Mutating an antibody Fv against a carrier domain

The Fv covered a mostly helical surface of a carrier domain-containing protein from Actinomycetes. The patch ran from a stretch rich in aspartate and glutamate into one rich in alanine, and took in a few residues from earlier in the chain. All structures and outcomes here were predicted by computer, and none was measured.

Target sequence: MSSHDDIKKFAFEALGEMNYDTAGFDGETQLGAAGVDLESLALAELGVRVEERFGIRFSDDELDELATLTIDEFCAAVAGRLAAAATSA

Starting Fv: VH: QVQLQQSGPRLVRPSQTLSLTCAISGDSISNRFSAWSWIRQSPSRGLEWLGRTLYQSRWVNDYAVSVKSRITVNPDTSRNQFTLQLNSVTPEDTALYYCARSNGELLAHLYDYWGQGTLVTVSS VL: QSALTQPASVSGSPGQSITISCTGTSSDSGYDDFITWYQQHPDKAPKVLLYYVSVRASGVSSRFSGSKSGNTASLTISGLQAEDQADYHCSSALSENTFVFGGGTKLTVL

Folding the sequences together gives this model.
């Protein structure tokens, strides 16, 4: 299964492909206005890319909640969703 | 910047209701991304999550099984605060009570802001 | 009744490394299978130290690290300092919407 590091690497790559300059970002950088400043459509796009890559699903409300997270928190939320899916069977 | 300020009585008699209030500044009680919890601490049981309230299209309450029959957590949007009501208390409910904020759905047990704590003694 | 078991106390000397365990049963090991660690100094509210087993909260020293093997999470403090003397708590989810803390561990720095 994917690790926090793998998820973080993917997130940085996705942000770069979405034309964000990631050079100054780290795990403490917020996704919302205090950090990356993703607009609603960009935030949804990042979420969808993660859902597709890792085979998880966020609700619309959870996708909106991502704006309140740092990059490390986002990756932990993804990893937690992966772990929950793996153990629910 | 987010601050949680607790108030309420520190002495409660057995069989009565314990009531505490947590006032919020720097965030809204109805912020759909936040959940508002009561957590208590005693020497015999350590930290114990009691319950929470959060707004997700409607007010939702979740309670620990151990207190579910006696607990109510109520939001007060007009005063931007929430309350704990614990009925039929016994001396085993003597504890230091905290309110705390977490995220609502993601990372829901990551409590980033805590009130100052209120030591409540249940005694005759 | 805690679903997470921690040792009641641990001790170490300055400069040493210590480890605090947090063990759940398989049915109680957590809904989302990861652990948050809190540090609590006397007369203070708990403060987040690590989340998702091993991710350090902002401003937390790299002397604090975490791992998990099976149903046991571990918090390791290297280069022990006097200010590390505190209570340490682990937490997890019991279900999608209910939560639990471990019994707590008092760390004494000798």
């Amino acid at each position: 299964m994917s690790s926090h590091d793998d998820i973080k690497k993917f997130a940085f790559e996705a942000l770069g492909e979405m034309n964000y300059d990631t050079a100054g970002f780290d795990g403490e950088t917020q996704l919302g206005a205090a950090g990356v400043d993703l607009e609603s459509l960009a935030l949804a796009e990042l979420g969808v890319r993660v859902e597709e890559r890792f085979g998880i699903r966020f609700s619309d409300d959870e996708l909106d909640e991502l704006a309140t997270l740092t990059i490390d928190e986002f990756c932990a939320a993804v990893a937690g969703r992966l772990a929950a899916a793996a153990t629910s069977a | 910047q987010v601050q949680l300020q607790q108030s309420g009585p520190r002495l409660v008699r057995p069989s009565q209701t314990l009531s505490l209030t947590c006032a919020i500044s720097g965030d809204s009680i109805s912020n759909r991304f936040s959940a508002w919890s009561w957590i208590r601490q005693s020497p015999s049981r350590g930290l114990e999550w009691l319950g929470r309230t959060l707004y997700q299209s409607r007010w939702v309450n979740d309670y620990a099984v151990s207190v579910k029959s006696r607990i109510t957590v109520n939001p007060d949007t007009s005063r931007n605060q929430f309350t704990l009501q614990l009925n039929s208390v016994t001396p085993e409910d003597t504890a230091l009570y905290y309110c705390a904020r977490s995220n609502g759905e993601l990372l829901a047990h990551l409590y980033d802001y805590w009130g100052q704590g209120t030591l409540v003694t249940v005694s005759s | 009744q805690s679903a997470l078991t921690q040792p009641a106390s641990v001790s170490g000397s300055p400069g040493q490394s210590i480890t605090i365990s947090c063990t759940g049963t398989s049915s109680d090991s957590g809904y989302d299978d990861f652990i948050t660690w809190y540090q609590q100094h006397p007369d203070k509210a708990p403060k987040v130290l690590l989340y998702y087993v091993s991710v350090r909260a902002s401003g937390v020293s790299s002397r604090f690290s975490g791992s998990k093997s099976g149903n046991t999470a571990s918090l390791t403090i290297s280069g022990l300092q006097a200010e590390d003397q505190a209570d340490y708590h682990c937490s997890s989810a019991l279900s999608e919407n209910t939560f639990v803390f471990g019994g707590g561990t008092k760390l004494t720095v000798l």

HC and LC mark the binder's heavy and light chains, and residues with neither label belong to the target. Numbering is sequential along each chain and follows no antibody scheme. Each mutant was built on, and compared with, the best design so far, called the baseline.

The first mutant, HC R32H with LC Y51H and S58F, was a large predicted loss. HC Arg32 had formed salt bridges with Asp61 and Asp64, while LC Tyr51, a framework residue, had rested against Asp72, Glu73 and Ala76. LC Ser58 had only grazed Glu28. Histidine, shorter and mostly neutral, may have been a poor stand-in for arginine or tyrosine, but there was no reliable structure to check.

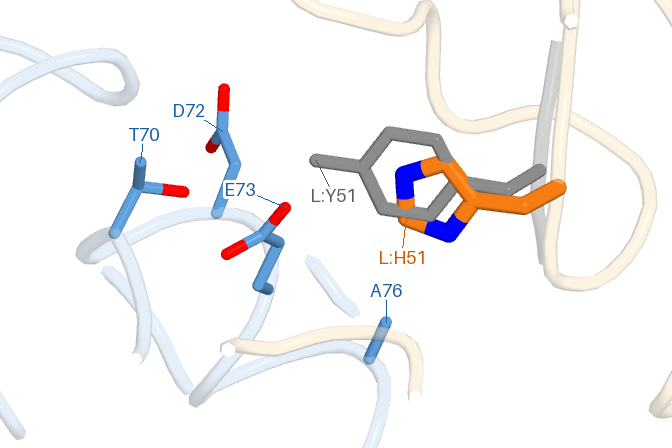
LC Y51H near Asp72, Glu73 and Ala76, with the old side chain gray, the new one orange and target residues blue. Here and below, any dashes link polar atoms that lie close in one sampled model; a bond that most other predictions lack is treated as absent in the text.

HC L106I, L107I and L110Y lowered predicted affinity. In CDR-H3, HC Leu106 had lain against Phe58, Glu62, Glu65 and Ala77, and HC Leu107 against Glu73, Ala76 and Ala77, while HC Leu110 had brushed Glu73. The mutant could not be placed with confidence. Isoleucine is just as greasy but branches nearer the backbone, so shape may have mattered, as may the tyrosine's bulk.

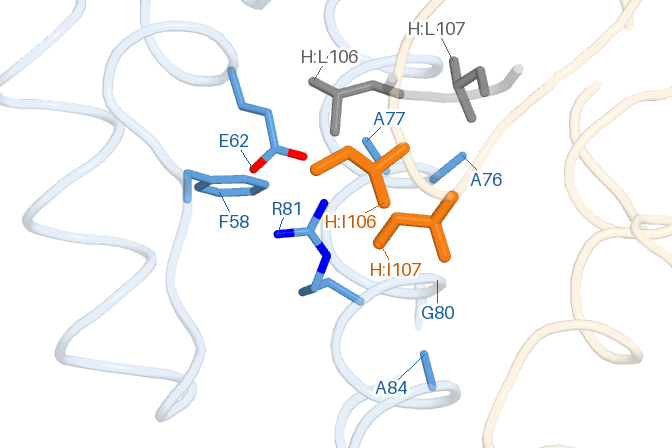
HC L106I and L107I near Phe58, Glu62, Ala76 and Ala77.

HC F33P and N103T with LC Y31P made the Fv less likely to bind, by the model. HC Phe33 in CDR-H1 had covered Asp64, Glu65 and Thr68, whereas the other two positions had made only glancing contact. The new contacts were uncertain, but trading two aromatic rings for prolines plausibly cost surface and distorted the loops.

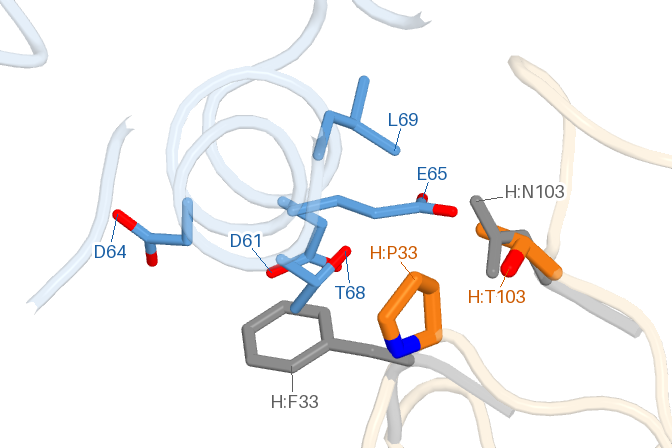
HC F33P and N103T beside Asp64, Glu65, Thr68 and Leu69.

The mutant with HC F33I and L107H plus LC F34K was far inferior by the score. It removed the HC Phe33 ring from the acidic stretch, made HC Leu107 polar beside two target alanines, and put a charge where LC Phe34 had lain over Gly80. No dependable complex emerged, though such a bare patch of helix would probably offer lysine little.

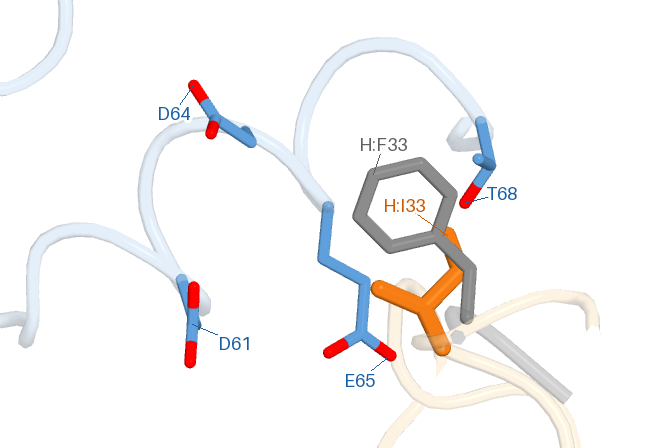
HC F33I next to Asp64, Glu65 and Thr68.

HC R32Q, E105L and L110P were expected to give a much weaker binder. Leucine removed the like-charge pairing of HC Glu105 with Glu62, but glutamine could not keep the HC Arg32 salt bridges, and proline may have bent CDR-H3. With no trustworthy structure, these effects could not be separated.

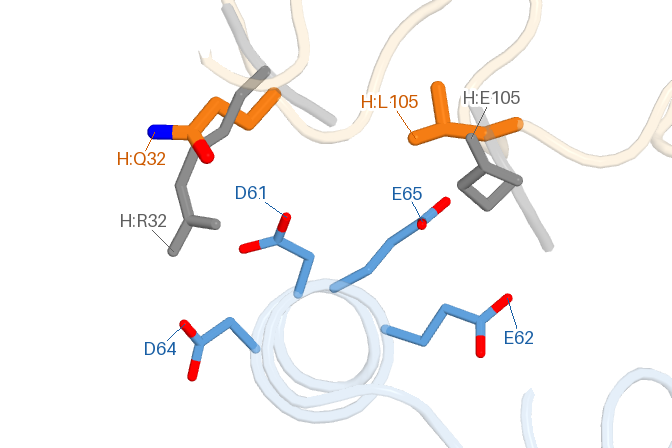
HC E105L and R32Q facing Asp61, Glu62, Asp64 and Glu65.

HC N103H with LC G30A and S58R brought a large predicted gain and became the baseline. Where serine had skimmed Glu28, LC Arg58 in CDR-L2 lay against Thr70 and formed a salt bridge with Glu73. LC Ala30 gave CDR-L1 a methyl group against Ala83, where glycine had made no steady contact, and LC Tyr31 also settled onto Ala83. HC His103 touched the target only lightly, and HC Glu105 no longer held its charge close to Glu62. The new salt bridge was an appealing explanation on so acidic a surface, but no mutation was tested alone.

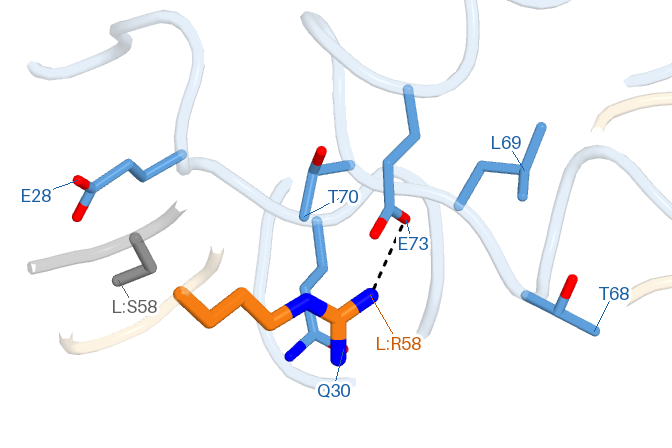
LC S58R among Glu28, Thr70 and Glu73.

On that baseline, HC R32Q, V60I and E105L gave lower predicted affinity. HC Leu105 met Asp61 and Glu62 and made a backbone hydrogen bond to Glu65, while HC position 60 stayed off the target. HC Gln32, however, gave up both salt bridges, and CDR-L1 lost its hold on Ala83 and Ala79. Those losses probably outweighed anything the leucine added.

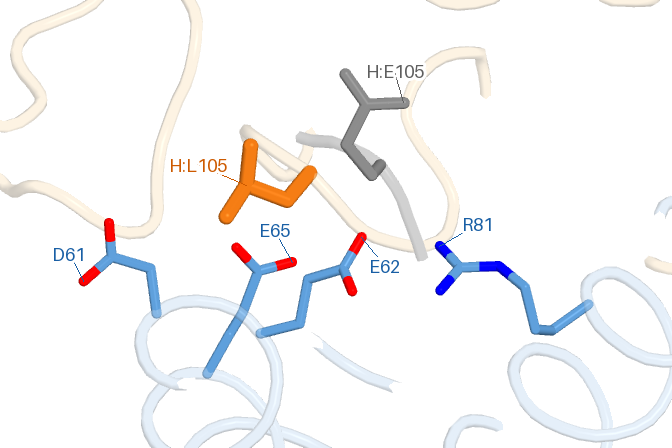
HC E105L with Asp61, Glu62 and Glu65.

With HC R32M and G104A plus LC V53L, the Fv was much less likely to bind, by the model. HC Met32 lost touch with the target, HC Ala104 skimmed Glu65 as glycine had, and LC position 53 remained out of contact. The LC Arg58 salt bridge also broke, and HC Glu105 again crowded Glu62, suggesting a poorer charge match in both chains.

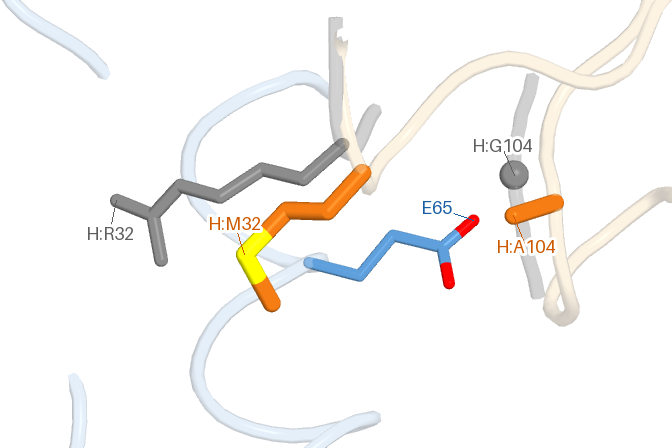
HC R32M and G104A, shown with Glu65.

HC F33Y and L106F with LC Y31V produced a large predicted loss. LC Tyr31 had contacted Ala83 and Thr87 and hydrogen-bonded to the Ala84 backbone, which a valine side chain cannot do. The larger HC side chains may also have fitted badly around Glu65, although the model found no convincing arrangement.

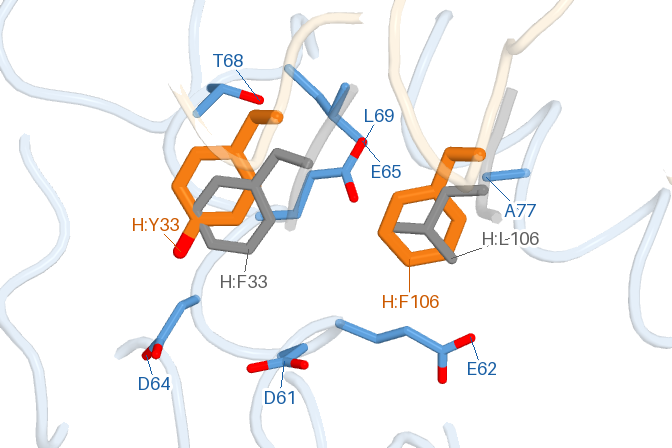
HC L106F and F33Y near Glu62, Asp64, Glu65 and Ala77.

The combination of HC E105D with LC D33T and Y52W was far inferior by the score. LC Trp52 kept the tyrosine's contacts with His4 and Ala79 and added Ser3 and Ala76, while LC Thr33 just reached Ala83. But HC Asp105 put negative charge close to Glu62, HC Leu107 came off Ala77, and LC Tyr31 came off Ala83. The bigger ring apparently did not compensate.

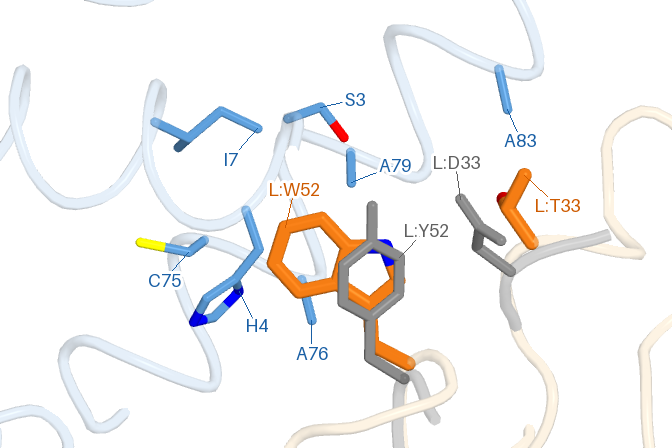
LC Y52W and D33T with Ser3, His4, Ala76, Ala79 and Ala83.

For HC L107P with LC V55I and R58S, predicted affinity was much lower. The Fv shifted, HC Pro107 lay on Gly80 instead of Glu73, Ala76 and Ala77, and HC Leu106 left Phe58 and Glu62. LC Ile55 touched His4 and Asp72 as valine had, but LC Ser58 surrendered Thr70 and the Glu73 salt bridge, a plausible part of the cost.

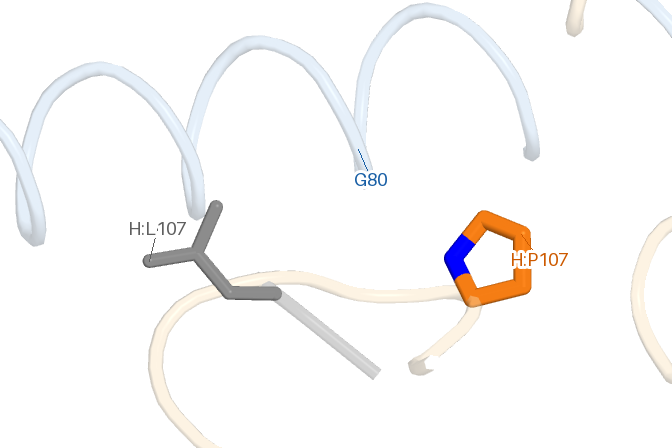
HC L107P beside Gly80.

HC E105L and L107P with LC V55S were expected to give a much stronger binder, and this mutant became the baseline. HC Leu105 lay against Glu62 and Glu65, HC His103 closed onto Glu65, HC Phe33 traded Asp64 for Glu62, and HC Leu106 moved from Phe58 and Glu62 to Glu73. HC Pro107 hardly reached Ala76, and LC Ser55 kept Asp72 but not His4. Removing a carboxylate from between target glutamates probably helped. Yet both HC mutations had already appeared in losing mutants, so context evidently mattered. Here, HC Arg32 and LC Arg58 were both retained.

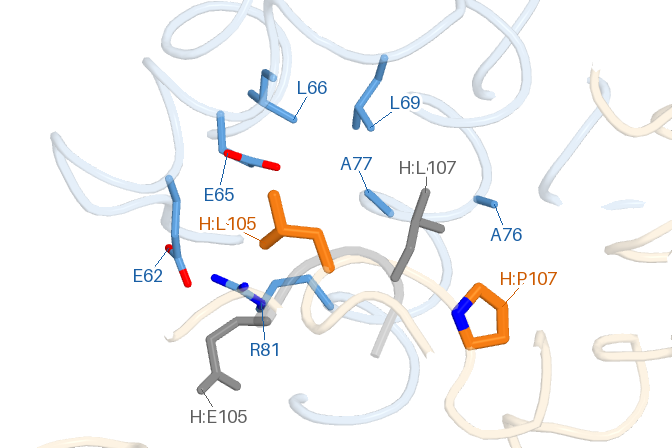
HC E105L and L107P with Glu62, Glu65, Ala76 and Ala77.

HC H103R with LC S55I and R58S was a predicted loss. HC Arg103 replaced histidine's hydrogen bond to Glu65 with a salt bridge and also bonded to Thr68, and LC Ile55 regained His4. However, LC Arg58 had engaged the Thr68 backbone, Thr70 and Glu73, and serine held none of them. The new salt bridge seemingly could not make up for that.

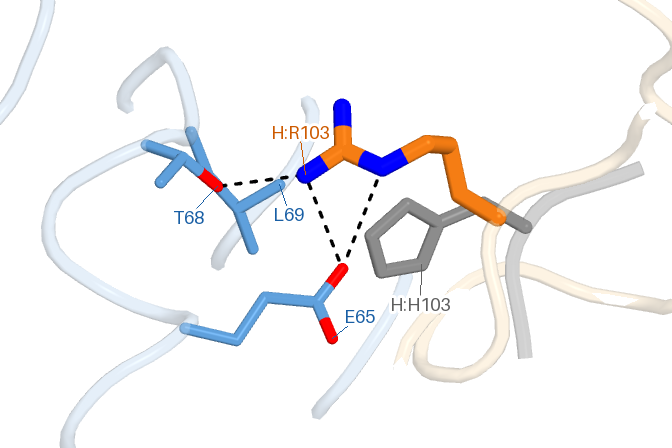
HC H103R near Glu65, Thr68 and Leu69.

HC R32H with LC A30L and Y51Q left the Fv far less likely to bind, by the model. HC Arg32 only brushed Asp61 and Glu62 in this baseline, which made the LC changes likelier causes. Leucine may have been too big against Ala83, and glutamine lacked the ring that had spanned Asp72, Glu73 and Ala76. The mutant's own contacts were unresolved.

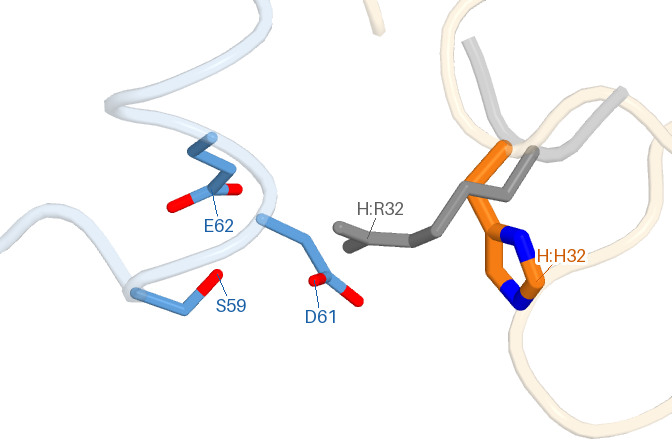
HC R32H near Ser59, Asp61 and Glu62.

LC F34W, Y52K and R56H sharply lowered predicted affinity. LC Phe34 had covered Ala79 and Gly80, and LC Arg56 had paired with Glu28. LC Tyr52 had rested on His4, Ala76 and Ala79 while hydrogen-bonding to Ser3 and the His4 backbone. No reliable placement was found, but losing that ring and the salt bridge could each have hurt, as could tryptophan's size.

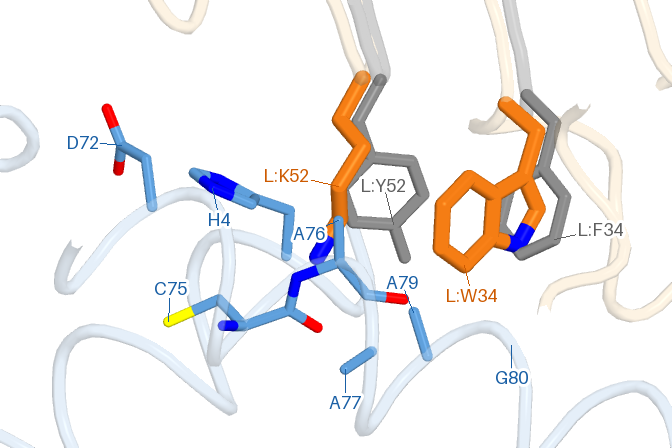
LC Y52K and F34W with His4, Ala76, Ala79 and Gly80.

The HC R32N, F33K and L106W mutant was far inferior by the score. HC Asn32 made no steady contact, HC Lys33 kept only Glu65 of the ring's acidic partners, and HC Trp106 kept Ala77 but lost Glu73. The Fv shifted, and HC His103 and Leu105 came away from Glu65. Tryptophan may have pushed the loop aside, and a lysine beside target acids did not rescue the combination.

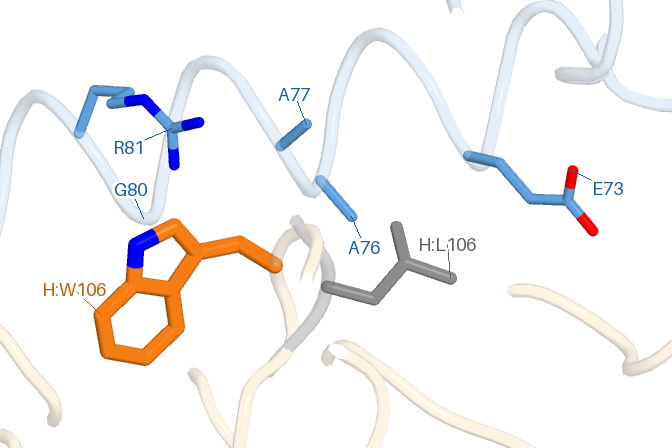
HC L106W among Glu73, Ala77 and Arg81.

HC L105H and L106E with LC Y31I were expected to make a much weaker binder. Both leucines became polar, with a negative charge now at the position that had touched Glu73, and LC Ile31 lacked the hydroxyl for bonding to the Ala84 backbone. Repulsion and lost packing were reasonable guesses, since the modelled complex was too uncertain to read.

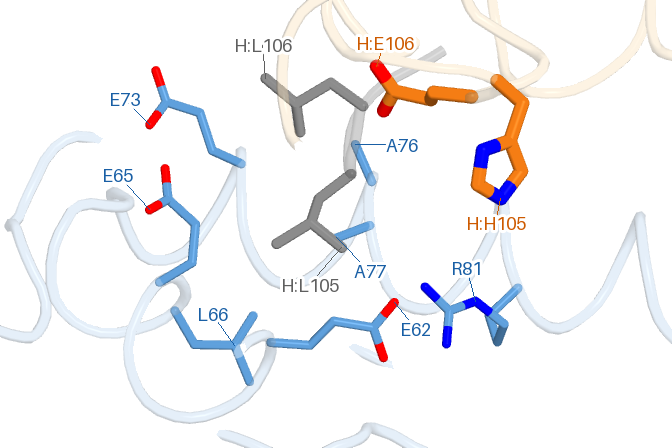
HC L105H and L106E near Glu62, Glu65, Glu73 and Ala77.

HC L106H with LC Y52S and R56G gave a large predicted loss. The mutations removed the leucine on Glu73 and Ala77, the ring across His4, Ala76 and Ala79, and the arginine paired with Glu28. Any of these could have contributed, and the model settled on no clear binding mode.

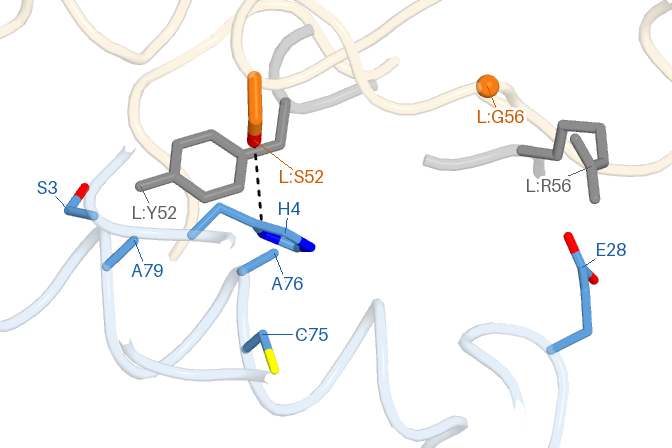
LC Y52S and R56G with Ser3, His4, Glu28, Ala76 and Ala79.

The best design overall carried HC N103H, E105L and L107P with LC G30A, V55S and S58R. Its predicted affinity was far higher than that of the starting Fv, and its interface was modelled with confidence.

Final Fv: VH: QVQLQQSGPRLVRPSQTLSLTCAISGDSISNRFSAWSWIRQSPSRGLEWLGRTLYQSRWVNDYAVSVKSRITVNPDTSRNQFTLQLNSVTPEDTALYYCARSHGLLPAHLYDYWGQGTLVTVSS VL: QSALTQPASVSGSPGQSITISCTGTSSDSAYDDFITWYQQHPDKAPKVLLYYVSSRARGVSSRFSGSKSGNTASLTISGLQAEDQADYHCSSALSENTFVFGGGTKLTVL

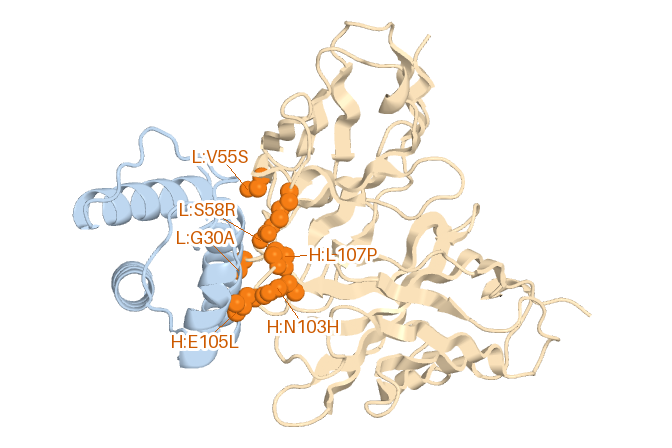
The final complex, with the target pale blue, the binder pale orange and the mutated side chains as orange spheres.

Along the target's acidic stretch, the predictions favored uncharged side chains: HC Phe33 and Leu105 over Glu62 and Glu65, HC His103 hydrogen-bonded to Glu65, and HC Leu106 across Glu73 and Ala77. They favored positive charge at particular spots, with LC Arg58 paired to Glu73 and LC Arg56 to Glu28. Along the alanine-rich helix, whose small side chains let rings approach closely, they favored the aromatic LC Tyr31, Phe34, Tyr51 and Tyr52, with the tyrosines adding hydrogen bonds, and a small LC Ala30 against Ala83.

The predictions went against combinations that introduced acids into CDR-H3, replaced HC Leu106, swapped those aromatic rings or removed the LC arginines. Every mutant that replaced HC Arg32 also lost ground, though its faint final contacts did not explain why. Because mutations always came in groups, these preferences are best read as features that worked together in the model.